# Antibody design against a TusA family sulfurtransferase

The target is a sulfurtransferase of the TusA family, or possibly one domain of it. The binding site is a mostly helical surface bordered by loops, and the binder is an antibody Fv.

Target sequence: MTSSSPSSSPPTSSSPGDELDIRGEVCPFTFVRTKLALESLPMGSVLRVITDHEPASRNIPRSATEWGQEVVAVAPLSPGIWAIDLRKRVR

Starting Fv: VH: QVQLLQGGAGLLKPSETLSLTCAVYGGSISDYLLSWIRQPPGKGLEWIGEIHHRGNTNYNPSLESRISISVDTSKNQVFLRVRFVTAADTAVYFCSGLNPQSRRSFAMSIWGQGTMVTVSS VL: DIVMTQSPLSLPVTPGEPASISCRSSQSLVRGAGISFLVWYLQKPGQAPHLLIYLVSYRYSGVPGRFSGSGSGTDFTLKISRVEVEDVGVYYCMQDGYEVITFGQGTKLEIK

Folding the sequences together gives this model.
């Protein structure tokens, strides 16, 4: 029986300013804050958005795509909390 | 409370370089996206550009070839330079700020009092 | 660039009466989530502009309730239900939904 595992590599920590915690916000402010935060970052940066508003886990990725940014991932972090990772592709 | 205090030269000759400063008091420049806006006498507002504390900028394309905006986080200051000035650059110059992390600041909400710049003919 | 067009450019009023200012954009200011990115500023005589309304209709902290904003897409309105003497100055609409921020020409509100 053969198993192959990738070589171990330590996780690289992300830049501290690349996270936006919008727990407690509801639409439309969830997207407004996301847009402002992503606009302030250098091109190619990844912003992690933390929300406890379930509709934002769908609305932010949709709106970001329409805006021309890249949705890297959408994932639950814990019950009732989602992470949305966006990469800046346009200014 | 956060305040923006402006400084720099007021009277220039054509072809000189305009240099202005904007200092953040009562807070950290790293919390703000800072902008420069100008207003010719008796006229409306024109956005010049913005800068993040990491140094990335976004400029008005109409001015981009002549301007630079820079930041010195250790001094808590932002700078504007406009090269090759003409009489058309005569205006009051404002700095303004937006905190992208604030639940209460969804647009430019803090403003300096402005610096009058006159370019002689 | 997005052109912002205000009317009227001059608005003389009597204190206690209402006032209304129109702003039109050359393109839709809807940039996701059904939200129009339209802001109103007041510049009182001798002062820097100060924020009145963001996202069309949300009053900034400390702005009196007599100010209201409405509209969507390309057509927007600022209303003052009962003008007070301290409301004099130049009103600007601004869009911040696109990469290049642009302002309307301004509407000068003054006492008759």
């Amino acid at each position: 029986m053969t198993s192959s595992s990738p070589s171990s590599s330590p996780p690289t920590s992300s830049s501290p300013g690349d996270e936006l915690d919008i727990r407690g916000e509801v639409c439309p402010f969830t997207f407004v804050r996301t847009k402002l935060a992503l606009e302030s970052l250098p091109m190619g940066s990844v912003l992690r958005v933390i929300t406890d508003h379930e509709p934002a886990s769908r609305n932010i990725p949709r709106s970001a795509t329409e805006w021309g940014q890249e949705v890297v991932a959408v994932a639950p972090l814990s019950p009732g909390i989602w992470a949305i990772d966006l990469r800046k592709r346009v200014r | 409370q956060v305040q923006l205090l402006q400084g720099g030269a007021g009277l220039l000759k054509p072809s000189e370089t305009l240099s202005l400063t904007c200092a953040v008091y009562g807070g950290s420049i790293s919390d703000y996206l800072l902008s420069w806006i100008r207003q010719p006498p008796g006229k409306g507002l024109e956005w010049i550009g913005e800068i993040h504390h990491r140094g990335n900028t976004n400029y008005n394309p109409s001015l981009e070839s002549r301007i630079s905006i820079s930041v010195d986080t250790s001094k808590n200051q932002v700078f504007l330079r406009v090269r090759f000035v003409t009489a058309a650059d005569t205006a009051v110059y404002f700095c303004s700020g937006l905190n992208p992390q604030s639940r209460r600041s969804f647009a430019m909400s803090i403003w300096g009092q402005g610096t009058m710049v006159t370019v002689s003919s | 660039d997005i052109v912002m067009t205000q009317s009227p450019l001059s608005l003389p009023v009597t204190p206690g009466e209402p006032a209304s200012i129109s702003c039109r954009s050359s393109q839709s200011l809807v940039r996701g989530a059904g939200i129009s990115f339209l802001v109103w500023y007041l510049q009182k005589p001798g002062q820097a502009p100060h924020l009145l309304i963001y996202l069309v209709s949300y009053r900034y902290s400390g702005v009196p309730g007599r100010f209201s904003g409405s509209g969507s897409g390309t057509d927007f309105t600022l209303k003052i239900s009962r003008v007070e003497v301290e409301d004099v100055g130049v009103y600007y609409c601004m869009q911040d939904g696109y990469e290049v921020i642009t302002f309307g020409q301004g509407t000068k509100l003054e006492i008759k």

All structures here are models, and every effect on binding is predicted from them rather than measured. Numbering runs sequentially along each chain, with no antibody scheme. Each candidate is compared with the reference, the best design so far, and its swaps carry forward only if it becomes the reference.

## Light-chain A33F, I35F and E99Q

Light-chain A33F, I35F and E99Q are together predicted to weaken binding. Position 33 loses its packing on target Phe31 and its backbone hydrogen bond to Ser63. Position 35 keeps target Pro28 but loses Val32, and the neutral glutamine cannot keep the salt bridge to target Arg91. Any of these losses could contribute.

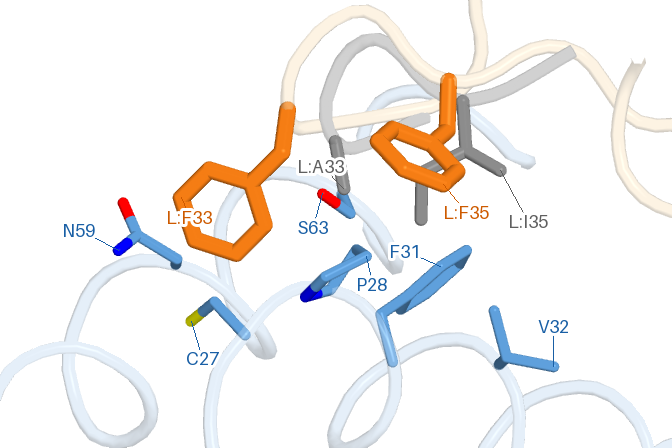
Light-chain A33F and I35F near target Pro28, Phe31, Val32 and Ser63, with old side chains gray, new ones orange and target residues blue. Dashes in these pictures mark polar contacts in a single prediction; a bond that most other predictions lack is treated as absent in the text.

## Light-chain G97I

Light-chain G97I leaves computed binding about the same. Like the glycine, the isoleucine only grazes target Lys35. Light-chain Arg31 gains contacts with target Glu39 and Trp67, perhaps offset by light-chain Ala33 letting go of target Phe31 and Ser63.

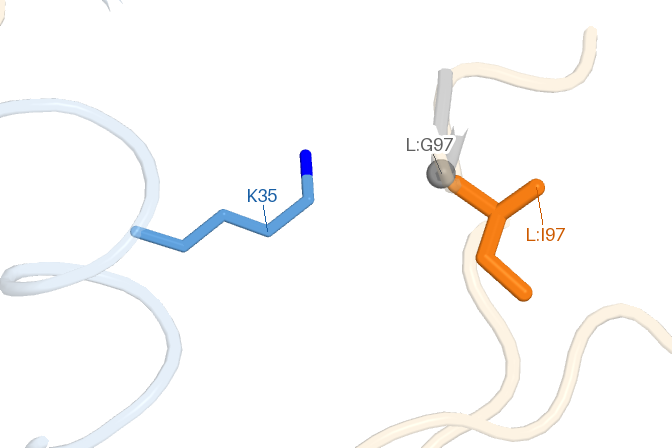
Light-chain G97I beside target Lys35.

## Heavy-chain S102D with light-chain R31Q and Y58V

Computed binding goes down with heavy-chain S102D and light-chain R31Q and Y58V. The old residues lie against target Arg33 (loosely), Lys35 and Phe29, respectively. The candidate's placement is too uncertain to show what replaces those contacts.

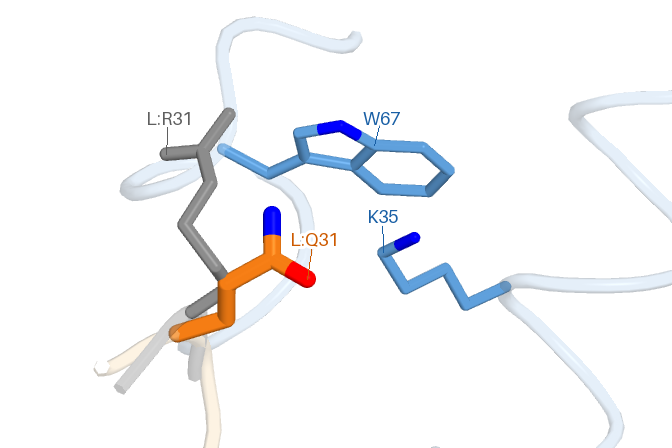
Light-chain R31Q near target Lys35 and Trp67.

## Light-chain R31L

Light-chain R31L is predicted to strengthen binding greatly. The arginine rests against target Lys35, while the leucine also reaches Phe31, Glu66 and Trp67. A compact nonpolar group probably suits these aromatic rings, and it avoids placing a positive charge beside the lysine. Elsewhere, heavy-chain Glu50 gains a salt bridge to target Arg91, while heavy-chain CDR3 loses some hydrogen bonds. This candidate becomes the reference.

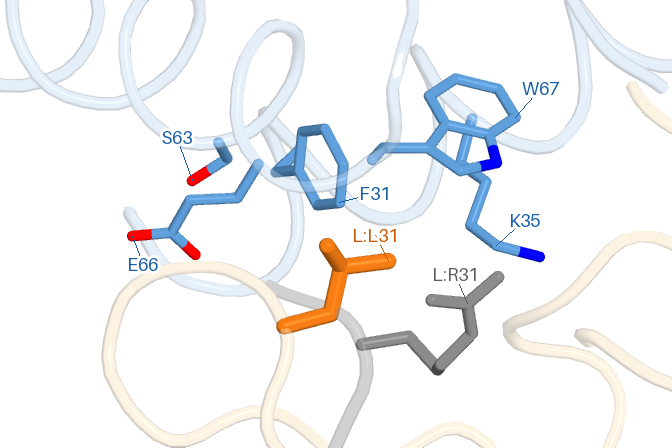
Light-chain R31L among target Phe31, Lys35, Glu66 and Trp67.

## Heavy-chain L98I with light-chain A33R and F37L

Combining heavy-chain L98I with light-chain A33R and F37L sends computed binding sharply down. The isoleucine keeps target Leu36, but the new arginine sits near target Arg62, where repulsion is plausible. The smaller residue at 37 loses target Phe31, and light-chain Leu31 slips off target Glu66 and Trp67.

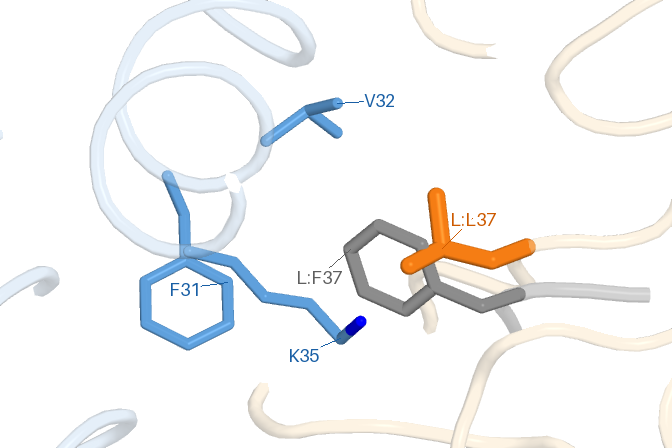
Light-chain F37L near target Phe31, Val32 and Lys35.

## Heavy-chain L98R and S102Y

Heavy-chain L98R and S102Y are predicted to weaken binding. The arginine keeps the leucine's packing on target Leu36 and adds a salt bridge to Glu39, while neither residue at 102 holds a contact. Heavy-chain Trp47 leaves target Arg91, but the contacts do not clearly explain the decline.

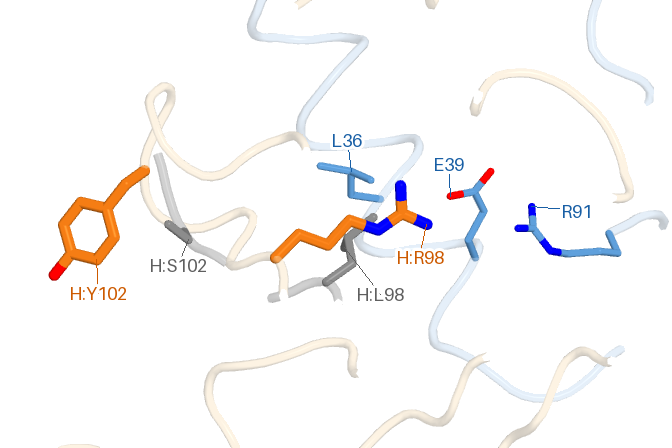
Heavy-chain L98R and S102Y, with target Leu36, Glu39 and Arg91.

## Heavy-chain H52T, N56K and R103K

With heavy-chain H52T, N56K and R103K, computed binding falls steeply. In the reference, the histidine packs on target Ser40, the asparagine hydrogen-bonds to the backbone of Ser40 and Leu41, and the arginine pairs with Glu25. Disturbing these anchors may be costly, but the candidate has no reliable modelled position to confirm it.

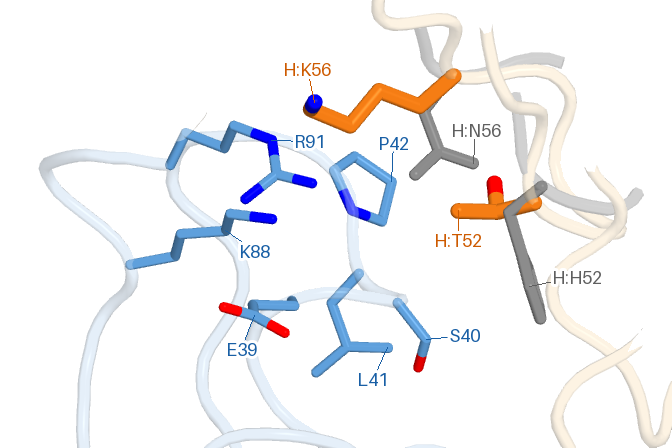
Heavy-chain H52T and N56K near target Ser40, Leu41 and Pro42.

## Heavy-chain L98R with light-chain G97I

Pairing heavy-chain L98R with light-chain G97I is predicted to strengthen binding. The arginine packs on target Leu36, this time without a salt bridge. Position 97 goes from a glancing contact to a backbone hydrogen bond with target Lys35, so the isoleucine may help by shaping the loop. Packing on target Phe29 and Arg33 grows, while heavy-chain contacts with Arg91 are lost. Neither swap is tested alone on this background, and both carry into the new reference.

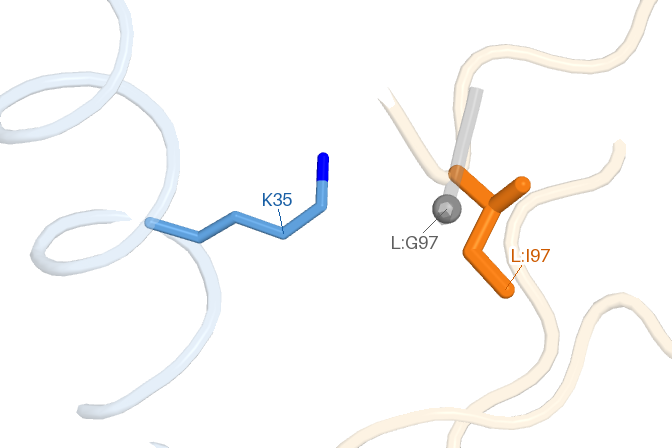
Light-chain G97I next to target Lys35.

## Light-chain L31F

Light-chain L31F lowers computed binding sharply. The ring still meets target Phe31, Lys35 and Trp67 but loses Glu66. Light-chain Asp96 also loses its backbone hydrogen bond to target Lys35, and light-chain Tyr98 leaves target Trp67. The larger side chain may crowd its neighbors, suggesting that shape matters here as well as hydrophobicity.

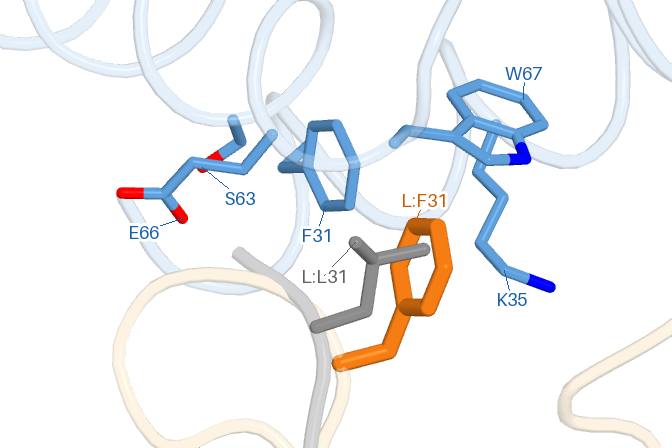
Light-chain L31F among target Phe31, Lys35, Glu66 and Trp67.

## Light-chain G32S and I97T

Light-chain G32S and I97T are predicted to weaken binding greatly. The serine keeps the glycine's backbone bond to target Glu66 and adds hydrogen bonds to Ser63 and Glu66. However, position 97 loses its bond to target Lys35, and light-chain Leu31 comes off that lysine and Trp67. The new polar contacts apparently fail to compensate.

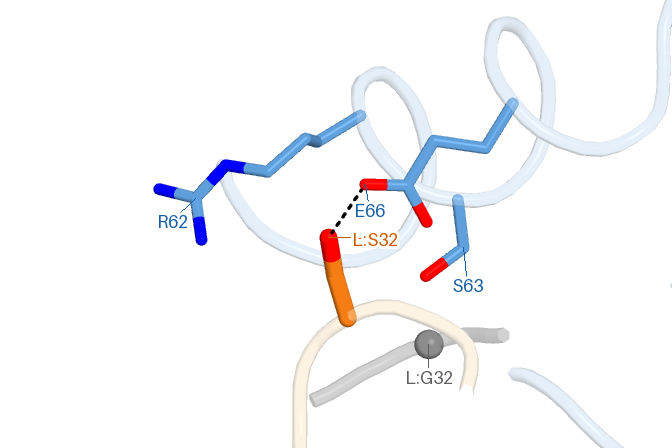
Light-chain G32S near target Arg62, Ser63 and Glu66, with the old binder overlaid on the new pose.

## Light-chain Y54V

Computed binding is essentially unchanged by light-chain Y54V. This framework tyrosine only brushes target Phe29 and the valine makes no lasting contact, so there seems little to lose.

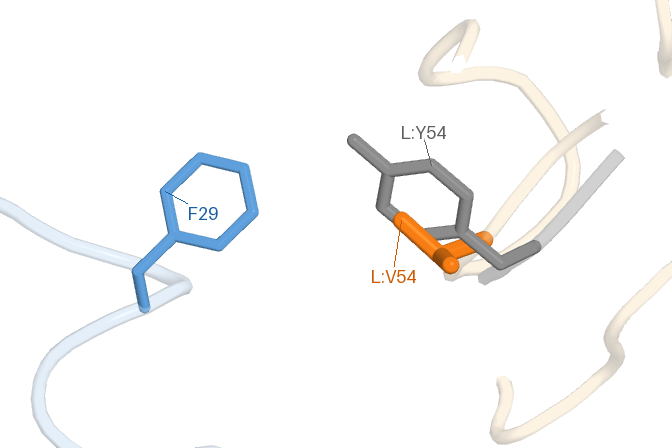
Light-chain Y54V near target Phe29.

## Heavy-chain F106W with light-chain L31H and I97Y

Heavy-chain F106W with light-chain L31H and I97Y brings a large drop in computed binding. The tryptophan keeps target Val32 but trades Phe29 and Arg33 for Leu36. The more polar histidine loses target Lys35, Glu66 and Trp67, and position 97 loses its backbone bond to target Lys35. The cost cannot be assigned to one swap.

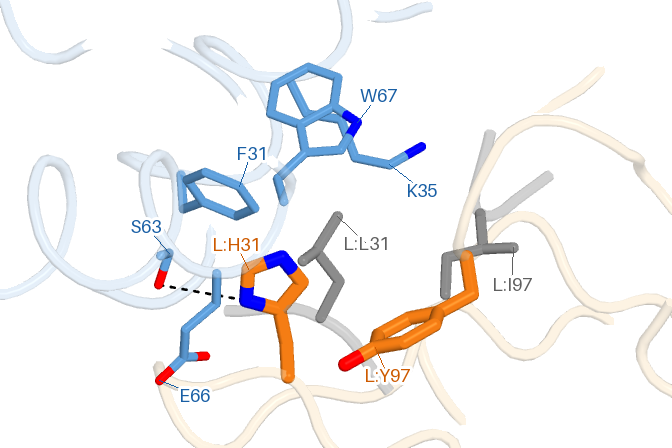
Light-chain L31H and I97Y, with target Phe31, Lys35, Ser63 and Trp67.

## Light-chain G32E

Light-chain G32E is predicted to weaken binding. The glutamate packs on target Phe31 and hydrogen-bonds to Ser63, but the glycine's backbone bond to Glu66 disappears. The loop may need glycine's small size or flexibility, and a negative charge near target Glu66 could add to the cost.

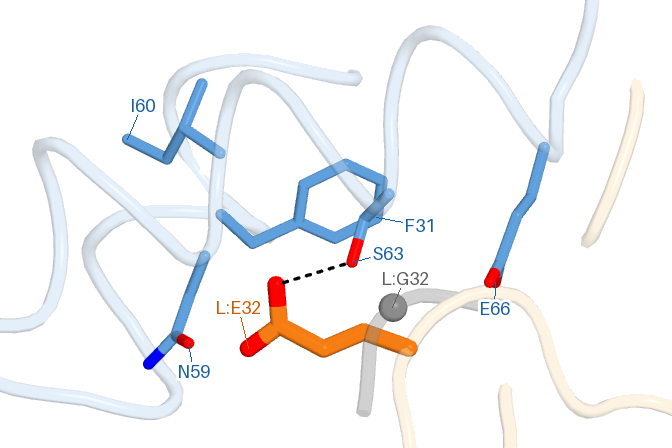
Light-chain G32E near target Phe31, Ser63 and Glu66.

## Light-chain Y58P

Light-chain Y58P makes little difference to computed binding. The tyrosine's packing on target Phe29 goes and the proline adds no contact, suggesting that this interaction is dispensable.

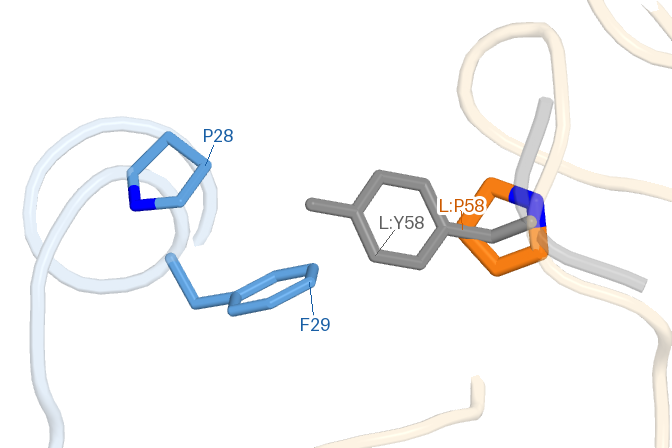
Light-chain Y58P near target Pro28 and Phe29.

## Heavy-chain S102Y with light-chain Y54V and Y58P

Computed binding goes up when heavy-chain S102Y joins light-chain Y54V and Y58P. None of the new residues holds a target contact. With both light-chain tyrosines gone from beside target Phe29, heavy-chain Arg103 now packs on that ring, although a salt bridge to target Asp18 and a hydrogen bond to Arg33 are lost. The benefit may be indirect and cannot be credited to one swap. All three enter the new reference.

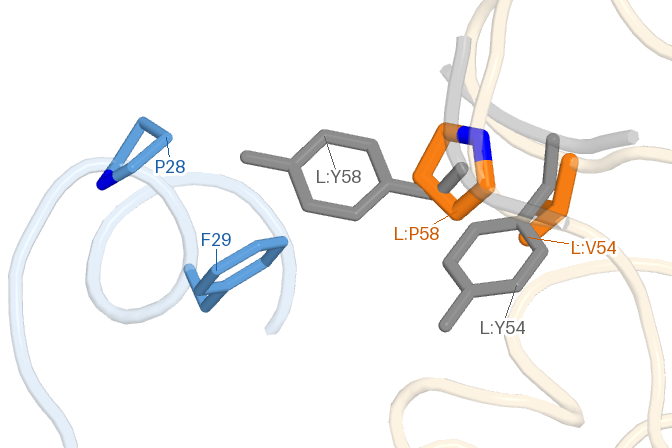
Light-chain Y54V and Y58P near target Pro28 and Phe29.

## Heavy-chain R103L with light-chain G32Q and F37W

Heavy-chain R103L with light-chain G32Q and F37W is predicted to weaken binding substantially. The leucine keeps target Phe29 but cannot form the salt bridge to Glu25. The glutamine adds packing on target Phe31 and Ser63, and the tryptophan on Leu36. Meanwhile heavy-chain Phe106 loses target Phe29, so the extra bulk may shift the fit.

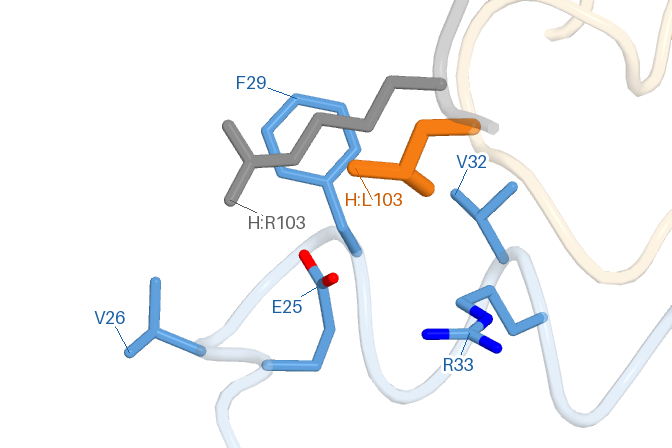
Heavy-chain R103L near target Glu25, Phe29 and Arg33.

## Light-chain G32P

With light-chain G32P, computed binding goes down. The proline packs on target Ser63 and Glu66, which the glycine in this reference only skims, but light-chain Leu31 and Tyr98 both lose target Trp67. A stiffer loop may position them less well.

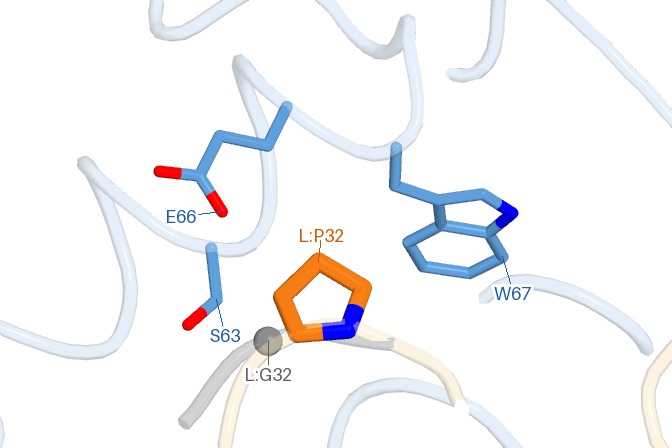
Light-chain G32P near target Ser63, Glu66 and Trp67.

## Heavy-chain R103G with light-chain E99F

Heavy-chain R103G and light-chain E99F are predicted to weaken binding. The glycine gives up the salt bridge to target Glu25 and the packing on Phe29. The phenylalanine still touches target Arg91 but loses the glutamate's salt bridges to Lys88 and Arg91. Lost charge pairing is a likely cause.

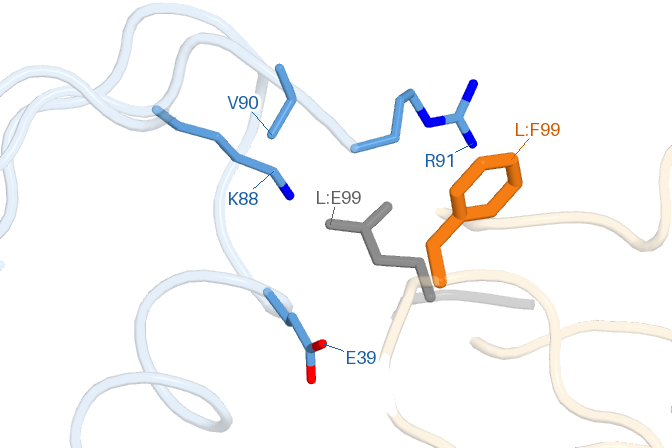
Light-chain E99F near target Glu39, Lys88 and Arg91.

## The best design

The best design carries heavy-chain L98R and S102Y with light-chain R31L, Y54V, Y58P and G97I. It is predicted to bind far more strongly than the starting Fv, and its interface is modelled with confidence.

Final Fv: VH: QVQLLQGGAGLLKPSETLSLTCAVYGGSISDYLLSWIRQPPGKGLEWIGEIHHRGNTNYNPSLESRISISVDTSKNQVFLRVRFVTAADTAVYFCSGRNPQYRRSFAMSIWGQGTMVTVSS VL: DIVMTQSPLSLPVTPGEPASISCRSSQSLVLGAGISFLVWYLQKPGQAPHLLIVLVSPRYSGVPGRFSGSGSGTDFTLKISRVEVEDVGVYYCMQDIYEVITFGQGTKLEIK

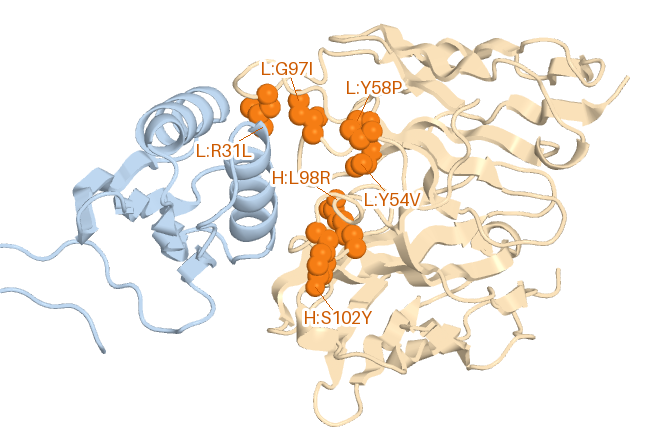
The whole final complex, with the target pale blue, the binder pale orange and the changed side chains as orange spheres.

## What the target wants

The predictions favor nonpolar cover over the target's helical face. The clearest preference is light-chain Leu31 against target Phe31, Lys35 and Trp67, where both arginine and phenylalanine fare much worse. Heavy-chain Phe106 and light-chain Ile35, Phe37 and Leu55 cluster around target Val32. Light-chain Asp96 and Ile97 offer backbone hydrogen bonds to target Lys35, and light-chain Tyr98 packs on target Trp67.

At the edges, the models favor polar partners: heavy-chain Arg103 for target Glu25, light-chain Glu99 for target Lys88 and Arg91, and heavy-chain Asn56 for the backbone of target Ser40 and Leu41. This evidence is less direct, because these positions change only in combination with others.

The predictions argue against removing those partners, and against replacing light-chain Gly32, since every candidate that does so has weaker computed binding despite new local contacts. The light-chain tyrosines at 54 and 58 appear expendable. Added bulk or an extra salt bridge is no assurance of a predicted gain, particularly when neighboring residues lose their hold on target Lys35 or Trp67.